Designing a minibinder against the ferric uptake regulator of Oceanithermus

Our target is a Fur family protein, possibly a single domain of it: MEVPGLERRFRERGLRRTPQRVAVWSDFADHPGSTIREAAARLQRAGIGQATVYRAVRALEEAGLIVRFAAPHEEVRFAAVLDHAHLLVCERCGHVEPLQECGLRAYEAELARRSRFRVRGHTLIVYGLCPECQESP

Our starting binder has 79 residues: MIYEGEYRNEHLHVRLTYDADRDEVTVEPLDGSRSAEVVESWQVPRPSPFRDSVEVDAIYRLSDGNEDADSVRARRVRR

Backbone model:
Amino acid sequence: MEVPGLERRFRERGLRRTPQRVAVWSDFADHPGSTIREAAARLQRAGIGQATVYRAVRALEEAGLIVRFAAPHEEVRFAAVLDHAHLLVCERCGHVEPLQECGLRAYEAELARRSRFRVRGHTLIVYGLCPECQESP
Amino acid sequence: MIYEGEYRNEHLHVRLTYDADRDEVTVEPLDGSRSAEVVESWQVPRPSPFRDSVEVDAIYRLSDGNEDADSVRARRVRR
């Protein structure tokens, strides 16, 4: 995942690039697996109000630049997406681990070639148990 | 299918209702507070027949003109 491509992705998705939207996206990139409230609390120090965060999340999610996923205890969590997102999520404690390498790039390219789709990316969310939860009965 | 949720703080007490058959969200104030109003709301994600709840995000305008926001989990209402 490369950060320098963010401006290109905003353009490709037709999303107007604002400082607030970039700040919200960057917060989820730095803290994958955060809730909106956790991100808003951090972003308050930059002068971004909670309503602005929620509106930015809506816009970013509709553009495919963040992904929403379920976590234990009915929590909803988010992670930033540039071209693709790969997340490991512990189904017991909710720990989120982003994977830096994409093992699906070749397969995605093959799917684009065979299907003639213009492929815009993918999201992979894998649920399991983190090492800490494996040690608990 | 009808899903209902409730949000309460010191300024706002509302019930959100999502009618999945009509794809409609309605928001009504409940007793106790009229100092804030819901100005925007949307459902995310779209409910499926295998889920008992959905999430509704809402933007509220408080009596001082400032805005706040929250998420409300709405649960299927038995019929």
């Amino acid at each position: 995942m490369e950060v320098p491509g963010l401006e290109r992705r905003f353009r490709e998705r037709g999303l107007r690039r604002t400082p607030q939207r970039v700040a919200v996206w960057s917060d989820f990139a730095d803290h994958p697996g955060s809730t909106i409230r956790e991100a808003a609390a951090r972003l308050q120090r930059a002068g971004i109000g909670q309503a602005t965060v929620y509106r930015a999340v809506r816009a970013l999610e509709e553009a495919g630049l963040i992904v929403r996923f379920a976590a234990p205890h009915e929590e909803v969590r988010f992670a930033a997406v540039l071209d693709h997102a790969h997340l490991l999520v512990c189904e017991r404690c909710g720990h989120v681990e982003p994977l830096q390498e994409c093992g699906l790039r070749a397969y995605e390219a093959e799917l684009a070639r065979r299907s003639r789709f213009r492929v815009r990316g993918h999201t992979l969310i894998v649920y399991g148990l983190c090492p800490e939860c494996q040690e608990s009965p | 299918m009808i899903y209902e949720g409730e949000y309460r703080n010191e300024h706002l007490h509302v019930r959100l209702t999502y009618d999945a058959d009509r794809d409609e969200v309605t928001v009504e104030p409940l007793d106790g507070s009229r100092s804030a109003e819901v100005v925007e709301s949307w459902q995310v994600p779209r409910p499926s027949p295998f889920r008992d709840s959905v999430e509704v995000d809402a933007i509220y305008r408080l009596s001082d003109g400032n805005e706040d926001a929250d998420s409300v989990r709405a649960r299927r209402v038995r019929r």

The site on the target spans helices bearing Ile36, Arg37, Gln50, Ala51, Tyr54, Arg55, Val57, Arg58 and Glu61, strands bearing Arg68 and Phe78, and a loop from His73 to Val76. Every structure and binding effect here is inferred by computation, and none is measured. Each trial edits the binder, beginning from the best design so far.

1. We begin with Trp42→Arg + Glu55→Tyr. Trp42 rests on target Arg58, while Glu55 pairs with target Arg68 and touches Val76. The substitutions are predicted to be about neutral for affinity, so we keep the starting design. The pose shifts: Arg42 pairs with target Glu61 but sits near the like charges of Arg58 and Arg68, and Tyr55 lies against target Arg68 and Val76. Gains and losses may cancel.

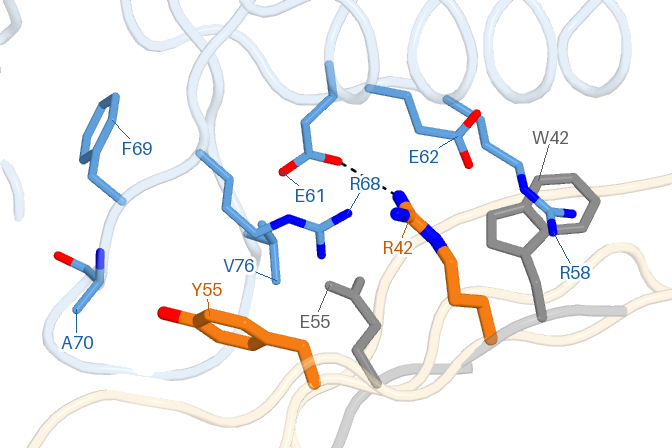
Trp42→Arg + Glu55→Tyr near target Arg58, Glu61, Arg68 and Val76, with old side chains gray, new ones orange and target residues blue. Here and below, any dashes link polar atoms that lie close in one sampled model; the text counts only contacts that most of the models share.

2. Next is Glu67→Ile + Arg75→Met. Glu67 forms a salt bridge with target Arg55, and Arg75 forms one with target Glu74. The variant's predicted affinity decreases. No reliable binding arrangement emerges, perhaps because two charge pairs disappear at once.

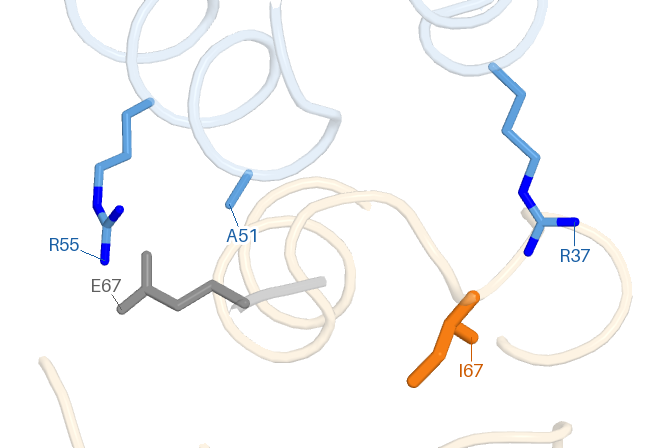
Glu67→Ile, overlaid on the earlier design's pose, with target Arg37, Ala51 and Arg55.

3. Consider Asn9→Ser + Ile59→Phe. Asn9 has no steady partner, while Ile59 sits against target Ala51 and Arg55. Against the best design so far, the variant loses on predicted affinity. Its placement is uncertain. A phenyl ring may be too bulky against this helix, though we cannot exclude an effect of Ser9.

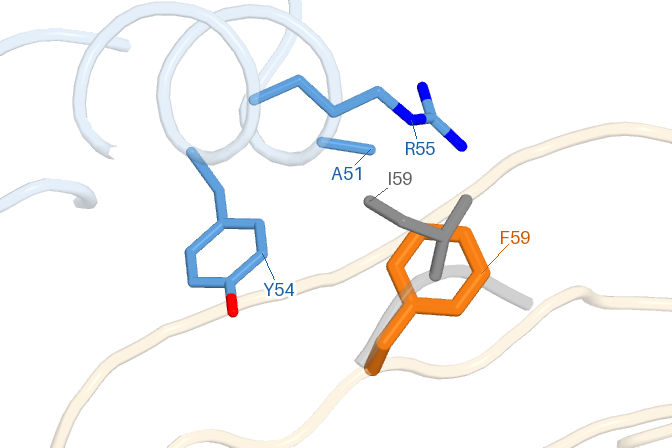
Ile59→Phe beside target Ala51, Tyr54 and Arg55.

4. Now take Ala69→Asn. Ala69 nestles against target Gln50, Ala51 and Tyr54, and hydrogen-bonds to Gln50 through the backbone. The change seems to hurt modelled binding. This edit alone leaves no dependable pose, suggesting that a snug spot for a methyl group cannot take a larger, polar amide.

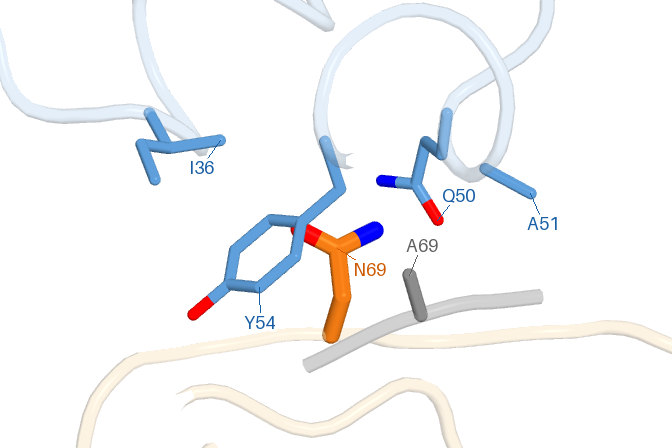
Ala69→Asn among target Ile36, Gln50, Ala51 and Tyr54.

5. We turn to Asp70→Glu + Arg73→Lys. Asp70 pairs with target Arg37, and Arg73 holds target Glu74 by a salt bridge, packing and a hydrogen bond to its backbone. The substitutions are roughly neutral for computed affinity and are not carried forward. Glu70 and Lys73 preserve both salt bridges, so charge may matter more here than exact shape.

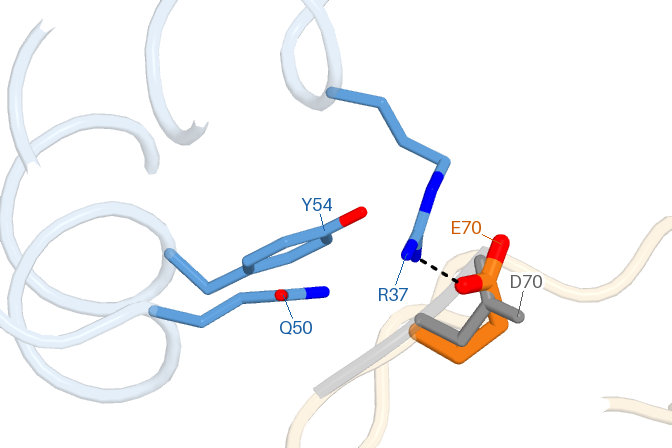
Asp70→Glu with target Arg37, Gln50 and Tyr54.

6. Next comes Glu55→Asp + Arg73→Tyr. Glu55 reaches target Arg68 and Val76, and Arg73 engages target Glu74. The variant's expected affinity falls, and it finds no convincing position on the target. Aspartate has a shorter reach and tyrosine lacks the positive charge; either could be responsible.

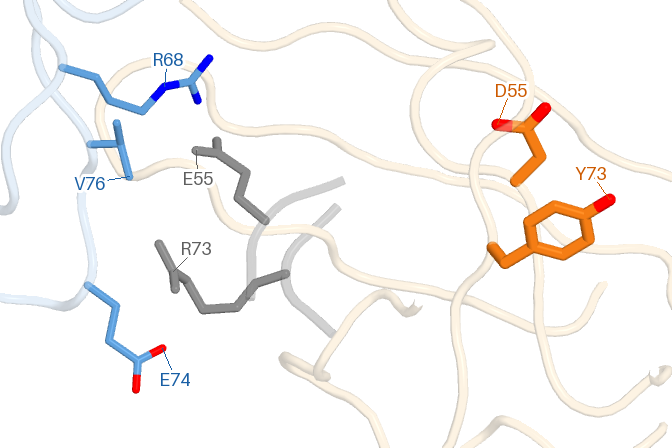
Glu55→Asp + Arg73→Tyr, overlaid on the earlier design's pose, with target Arg68, Glu74 and Val76.

7. Consider Glu67→Lys + Asp70→Ala. These two acids pair with target Arg55 and Arg37, respectively. Against the best design so far, the variant loses on computed affinity. The complex is poorly defined, plausibly because one edit sets a positive charge opposite an arginine while the other removes an arginine's partner.

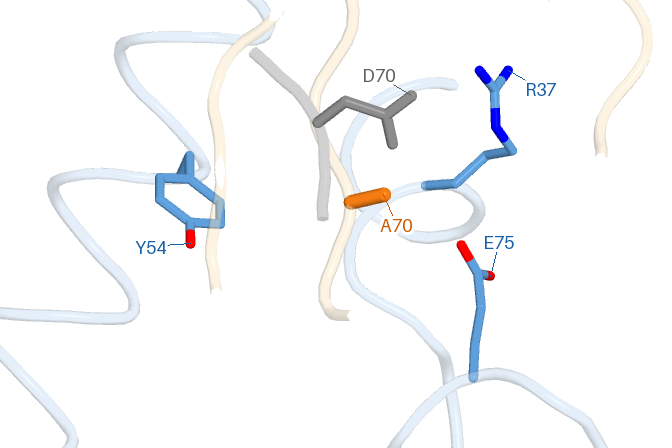
Asp70→Ala with target Arg37, Tyr54 and Glu75.

8. Now take Val44→Tyr, in a binder loop where valine touches target Arg68. The change seems to help predicted binding greatly, and this becomes the best design so far. Tyr44 lies against both Arg68 and Val76 of the target, and binder Ile59 gains contact with target Tyr54. The ring probably covers surface that valine cannot reach, and aromatic faces suit arginine's flat, charged end.

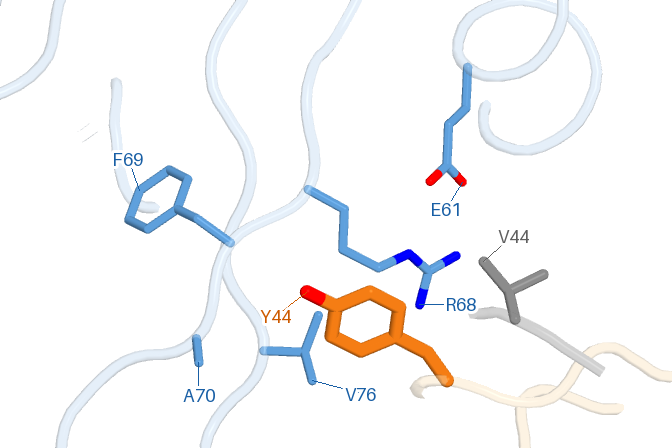
Val44→Tyr with target Glu61, Arg68 and Val76.

9. With Tyr44 in place, we try Ala69→Gly + Asp70→Leu. Ala69 sits against target Gln50, Ala51 and Tyr54, and Asp70 pairs with target Arg37. The substitutions reduce predicted affinity. Both new residues merely graze target Tyr54, and binder Ser71 loses its backbone hydrogen bond to target Arg37. Removing the methyl group and the charge together probably loosens this strand's hold.

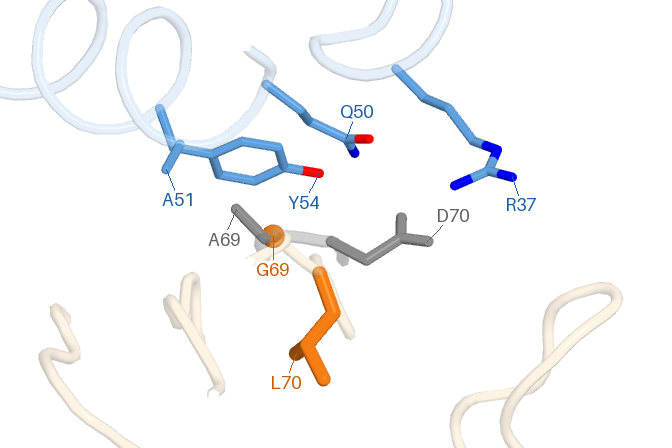
Ala69→Gly + Asp70→Leu with target Arg37, Gln50, Ala51 and Tyr54.

10. Next is Asp57→Phe, where the aspartate rests on target Tyr54. The variant's predicted affinity is roughly maintained, so the best design so far stands. Phe57 reaches a hydrophobic patch made of target Ile36, Tyr54, Val76 and Phe78. However, binder Ser71 loses a hydrogen bond to target Tyr54, and binder Arg75 loses its salt bridge to target Glu74, which may offset the added packing.

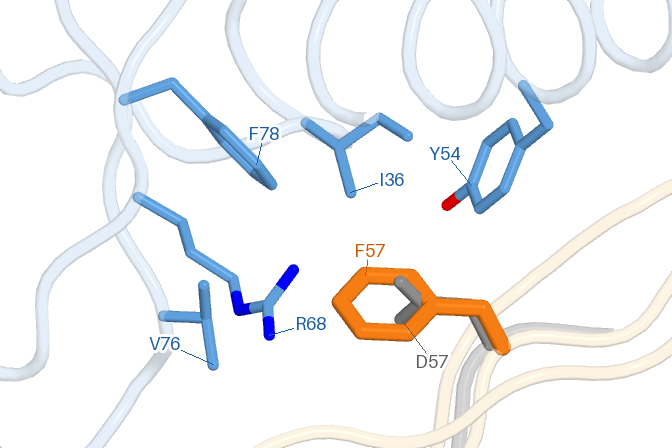
Asp57→Phe with target Ile36, Tyr54, Val76 and Phe78.

11. Now we combine Asp57→Phe + Ser71→Thr. Asp57 touches target Tyr54, and Ser71 hydrogen-bonds to target Arg37 and Tyr54. Against the best design so far, the variant wins on predicted affinity, and both edits are carried forward. Phe57 covers the same patch, while Thr71 keeps backbone hydrogen bonds to both partners and adds packing on target Arg37. Since Phe57 alone ties, threonine appears to supply the gain, perhaps through its extra methyl group and its preference for strands. We do not see whether it would help without Phe57.

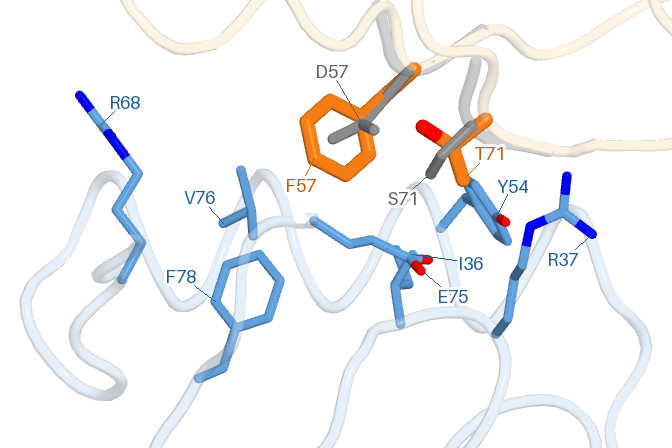
Asp57→Phe + Ser71→Thr with target Ile36, Arg37, Tyr54, Val76 and Phe78.

12. Consider Trp42→Lys + Phe57→Ala. Trp42 now lies on target Tyr54 and Arg58, and Phe57 covers the hydrophobic patch. The change seems to hurt modelled binding. Lys42 only brushes target Glu61, Ala57 retains just target Tyr54, and binder Glu40 loses its salt bridge to target Arg58. Giving up two rings at once likely costs too much packing.

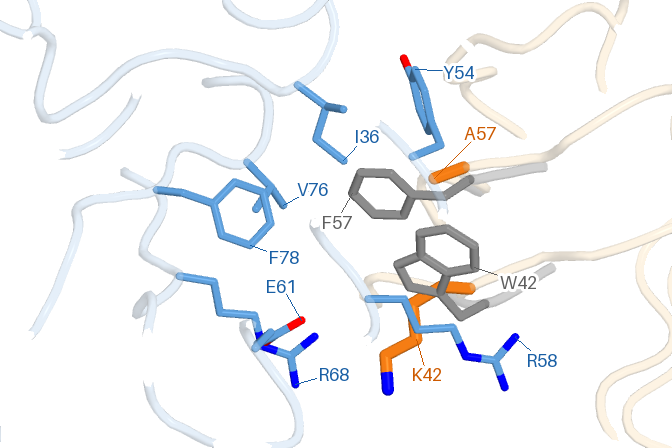
Trp42→Lys + Phe57→Ala with target Ile36, Tyr54, Arg58, Glu61, Val76 and Phe78.

13. We turn to Pro45→Gly + Asn66→Arg, where neither original residue steadily touches the target. The substitutions enhance predicted affinity, giving a new best design so far. Gly45 just skims target Arg68, and Arg66 has no steady partner. Elsewhere, binder Arg51 and Ser53 pick up target Glu74, though Tyr44 leaves target Val76 and binder Arg61 nears the like charge of target Arg55. A more flexible loop might let the binder settle differently, but the contacts do not tell us which edit helps or why.

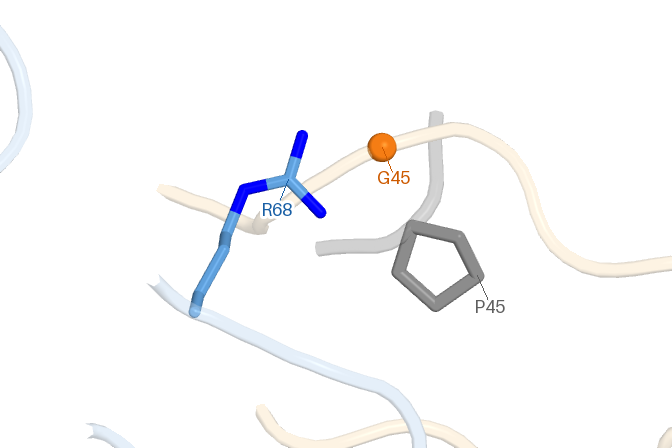
Pro45→Gly beside target Arg68.

14. Keeping those edits, we try Gly32→Asp + Trp42→Phe. Gly32 is in a loop with no steady target contact, and Trp42 rests on target Tyr54 and Arg58. The variant's computed affinity drops sharply. Phe42 keeps target Arg58 but loses Tyr54, and Asp32 finds no partner. The smaller ring may cover too little, or replacing glycine may strain the binder's loop.

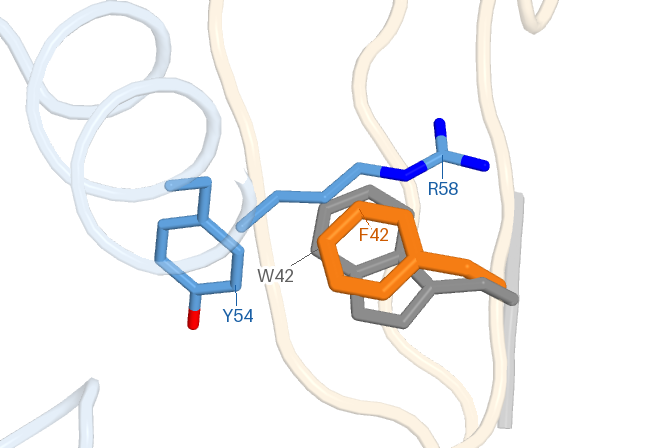
Trp42→Phe with target Tyr54 and Arg58.

15. Next is Ala58→Arg, where the alanine only grazes target Tyr54. Against the best design so far, the variant loses on predicted affinity. The new arginine likewise makes only glancing contact. Binder Arg51 lets go of target Glu74 while Tyr44 regains target Val76, but these small shifts do not clearly explain the loss.

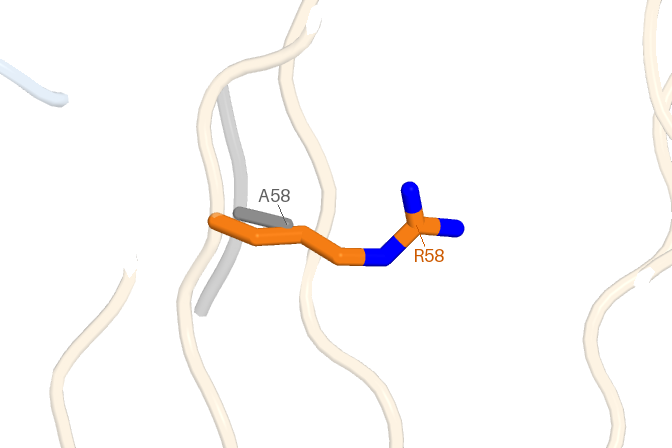
Ala58→Arg, with no target residue close enough to be drawn.

16. Now take Ser53→Phe + Ala69→Arg. Ser53 hydrogen-bonds to target Glu74, and Ala69 sits against target Gln50 and Tyr54. The change seems to hurt expected binding badly, and no trustworthy pose remains. Phenylalanine cannot make serine's hydrogen bond, and arginine probably crowds the target helix; both may contribute.

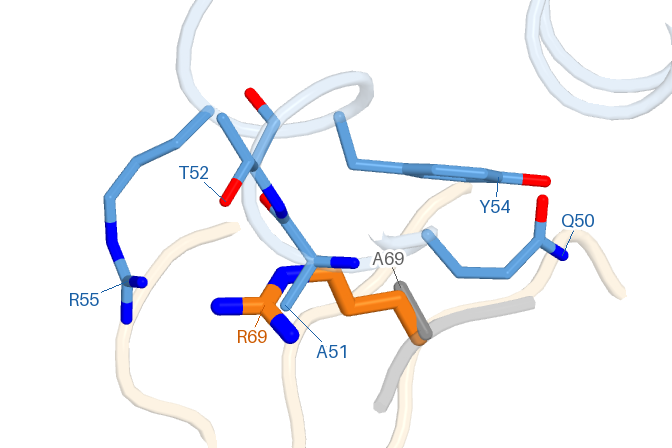
Ala69→Arg, overlaid on the earlier design's pose, with target Gln50, Ala51, Tyr54 and Arg55.

17. Consider Phe57→Tyr + Ala69→Ser. Phe57 touches target Ile36, Tyr54 and Val76, and Ala69 touches target Gln50 and Tyr54. The substitutions greatly reduce predicted affinity, leaving the binder's position unresolved. Each adds a hydroxyl at a closely packed spot, and burying one without a hydrogen-bond partner is costly, though we cannot separate the two effects.

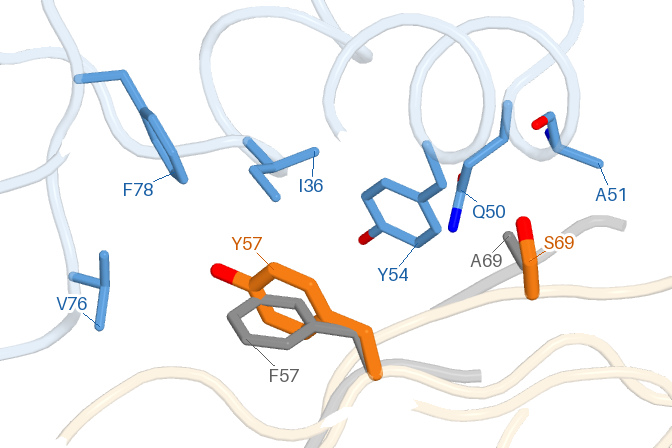
Phe57→Tyr + Ala69→Ser with target Ile36, Gln50, Ala51, Tyr54, Val76 and Phe78.

The best design overall comes from trial 13 and carries Val44→Tyr + Pro45→Gly + Asp57→Phe + Asn66→Arg + Ser71→Thr. It is predicted to bind far better than the start, with a confidently modelled interface.

Its sequence is: MIYEGEYRNEHLHVRLTYDADRDEVTVEPLDGSRSAEVVESWQYGRPSPFRDSVEVFAIYRLSDGREDADTVRARRVRR

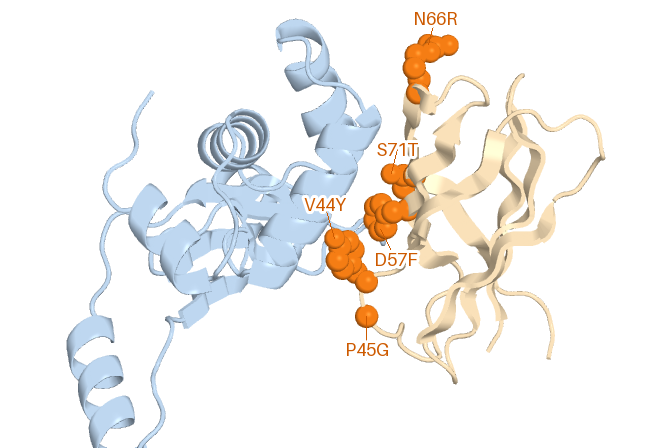
The whole final complex, with the target pale blue, the binder pale orange and side chains that differ from the start as orange spheres.

So what does this target want? The predictions favor aromatic side chains across the site. The clearest case is binder Tyr44, which ends up against target Glu61, Arg68 and Phe78. Trp42 covers target Tyr54 and Arg58, and Phe57 covers target Ile36, Tyr54 and Val76, paying off when accompanied by Thr71, which hydrogen-bonds to target Arg37 and Tyr54. Along the target helix, the models prefer compact nonpolar groups: binder Ile59 against Tyr54 and Arg55, and binder Ala69 against Gln50 and Tyr54.

Around this core, the predictions favor complementary charges and hydrogen bonds. Binder Glu40, Glu67 and Asp70 meet the target's Arg37, Arg55 and Arg58, while binder Arg51, Ser53 and Arg73 gather at target Glu74. Glutamate at binder position 70 and lysine at 73 appear tolerable together. Gly45 and Arg66 are favored as a pair, for reasons that remain unclear.

The predictions argue against removing the acids at binder positions 67 and 70, placing arginine at 58, or replacing Ala69, where every variant fares worse, whether the new residue is smaller, larger or more polar. Extra bulk at 59, a hydroxyl at 57 and a smaller ring at 42 also deserve caution. Most of these warnings come from paired edits, so the evidence is firmest for asparagine at 69 and arginine at 58, each tried alone.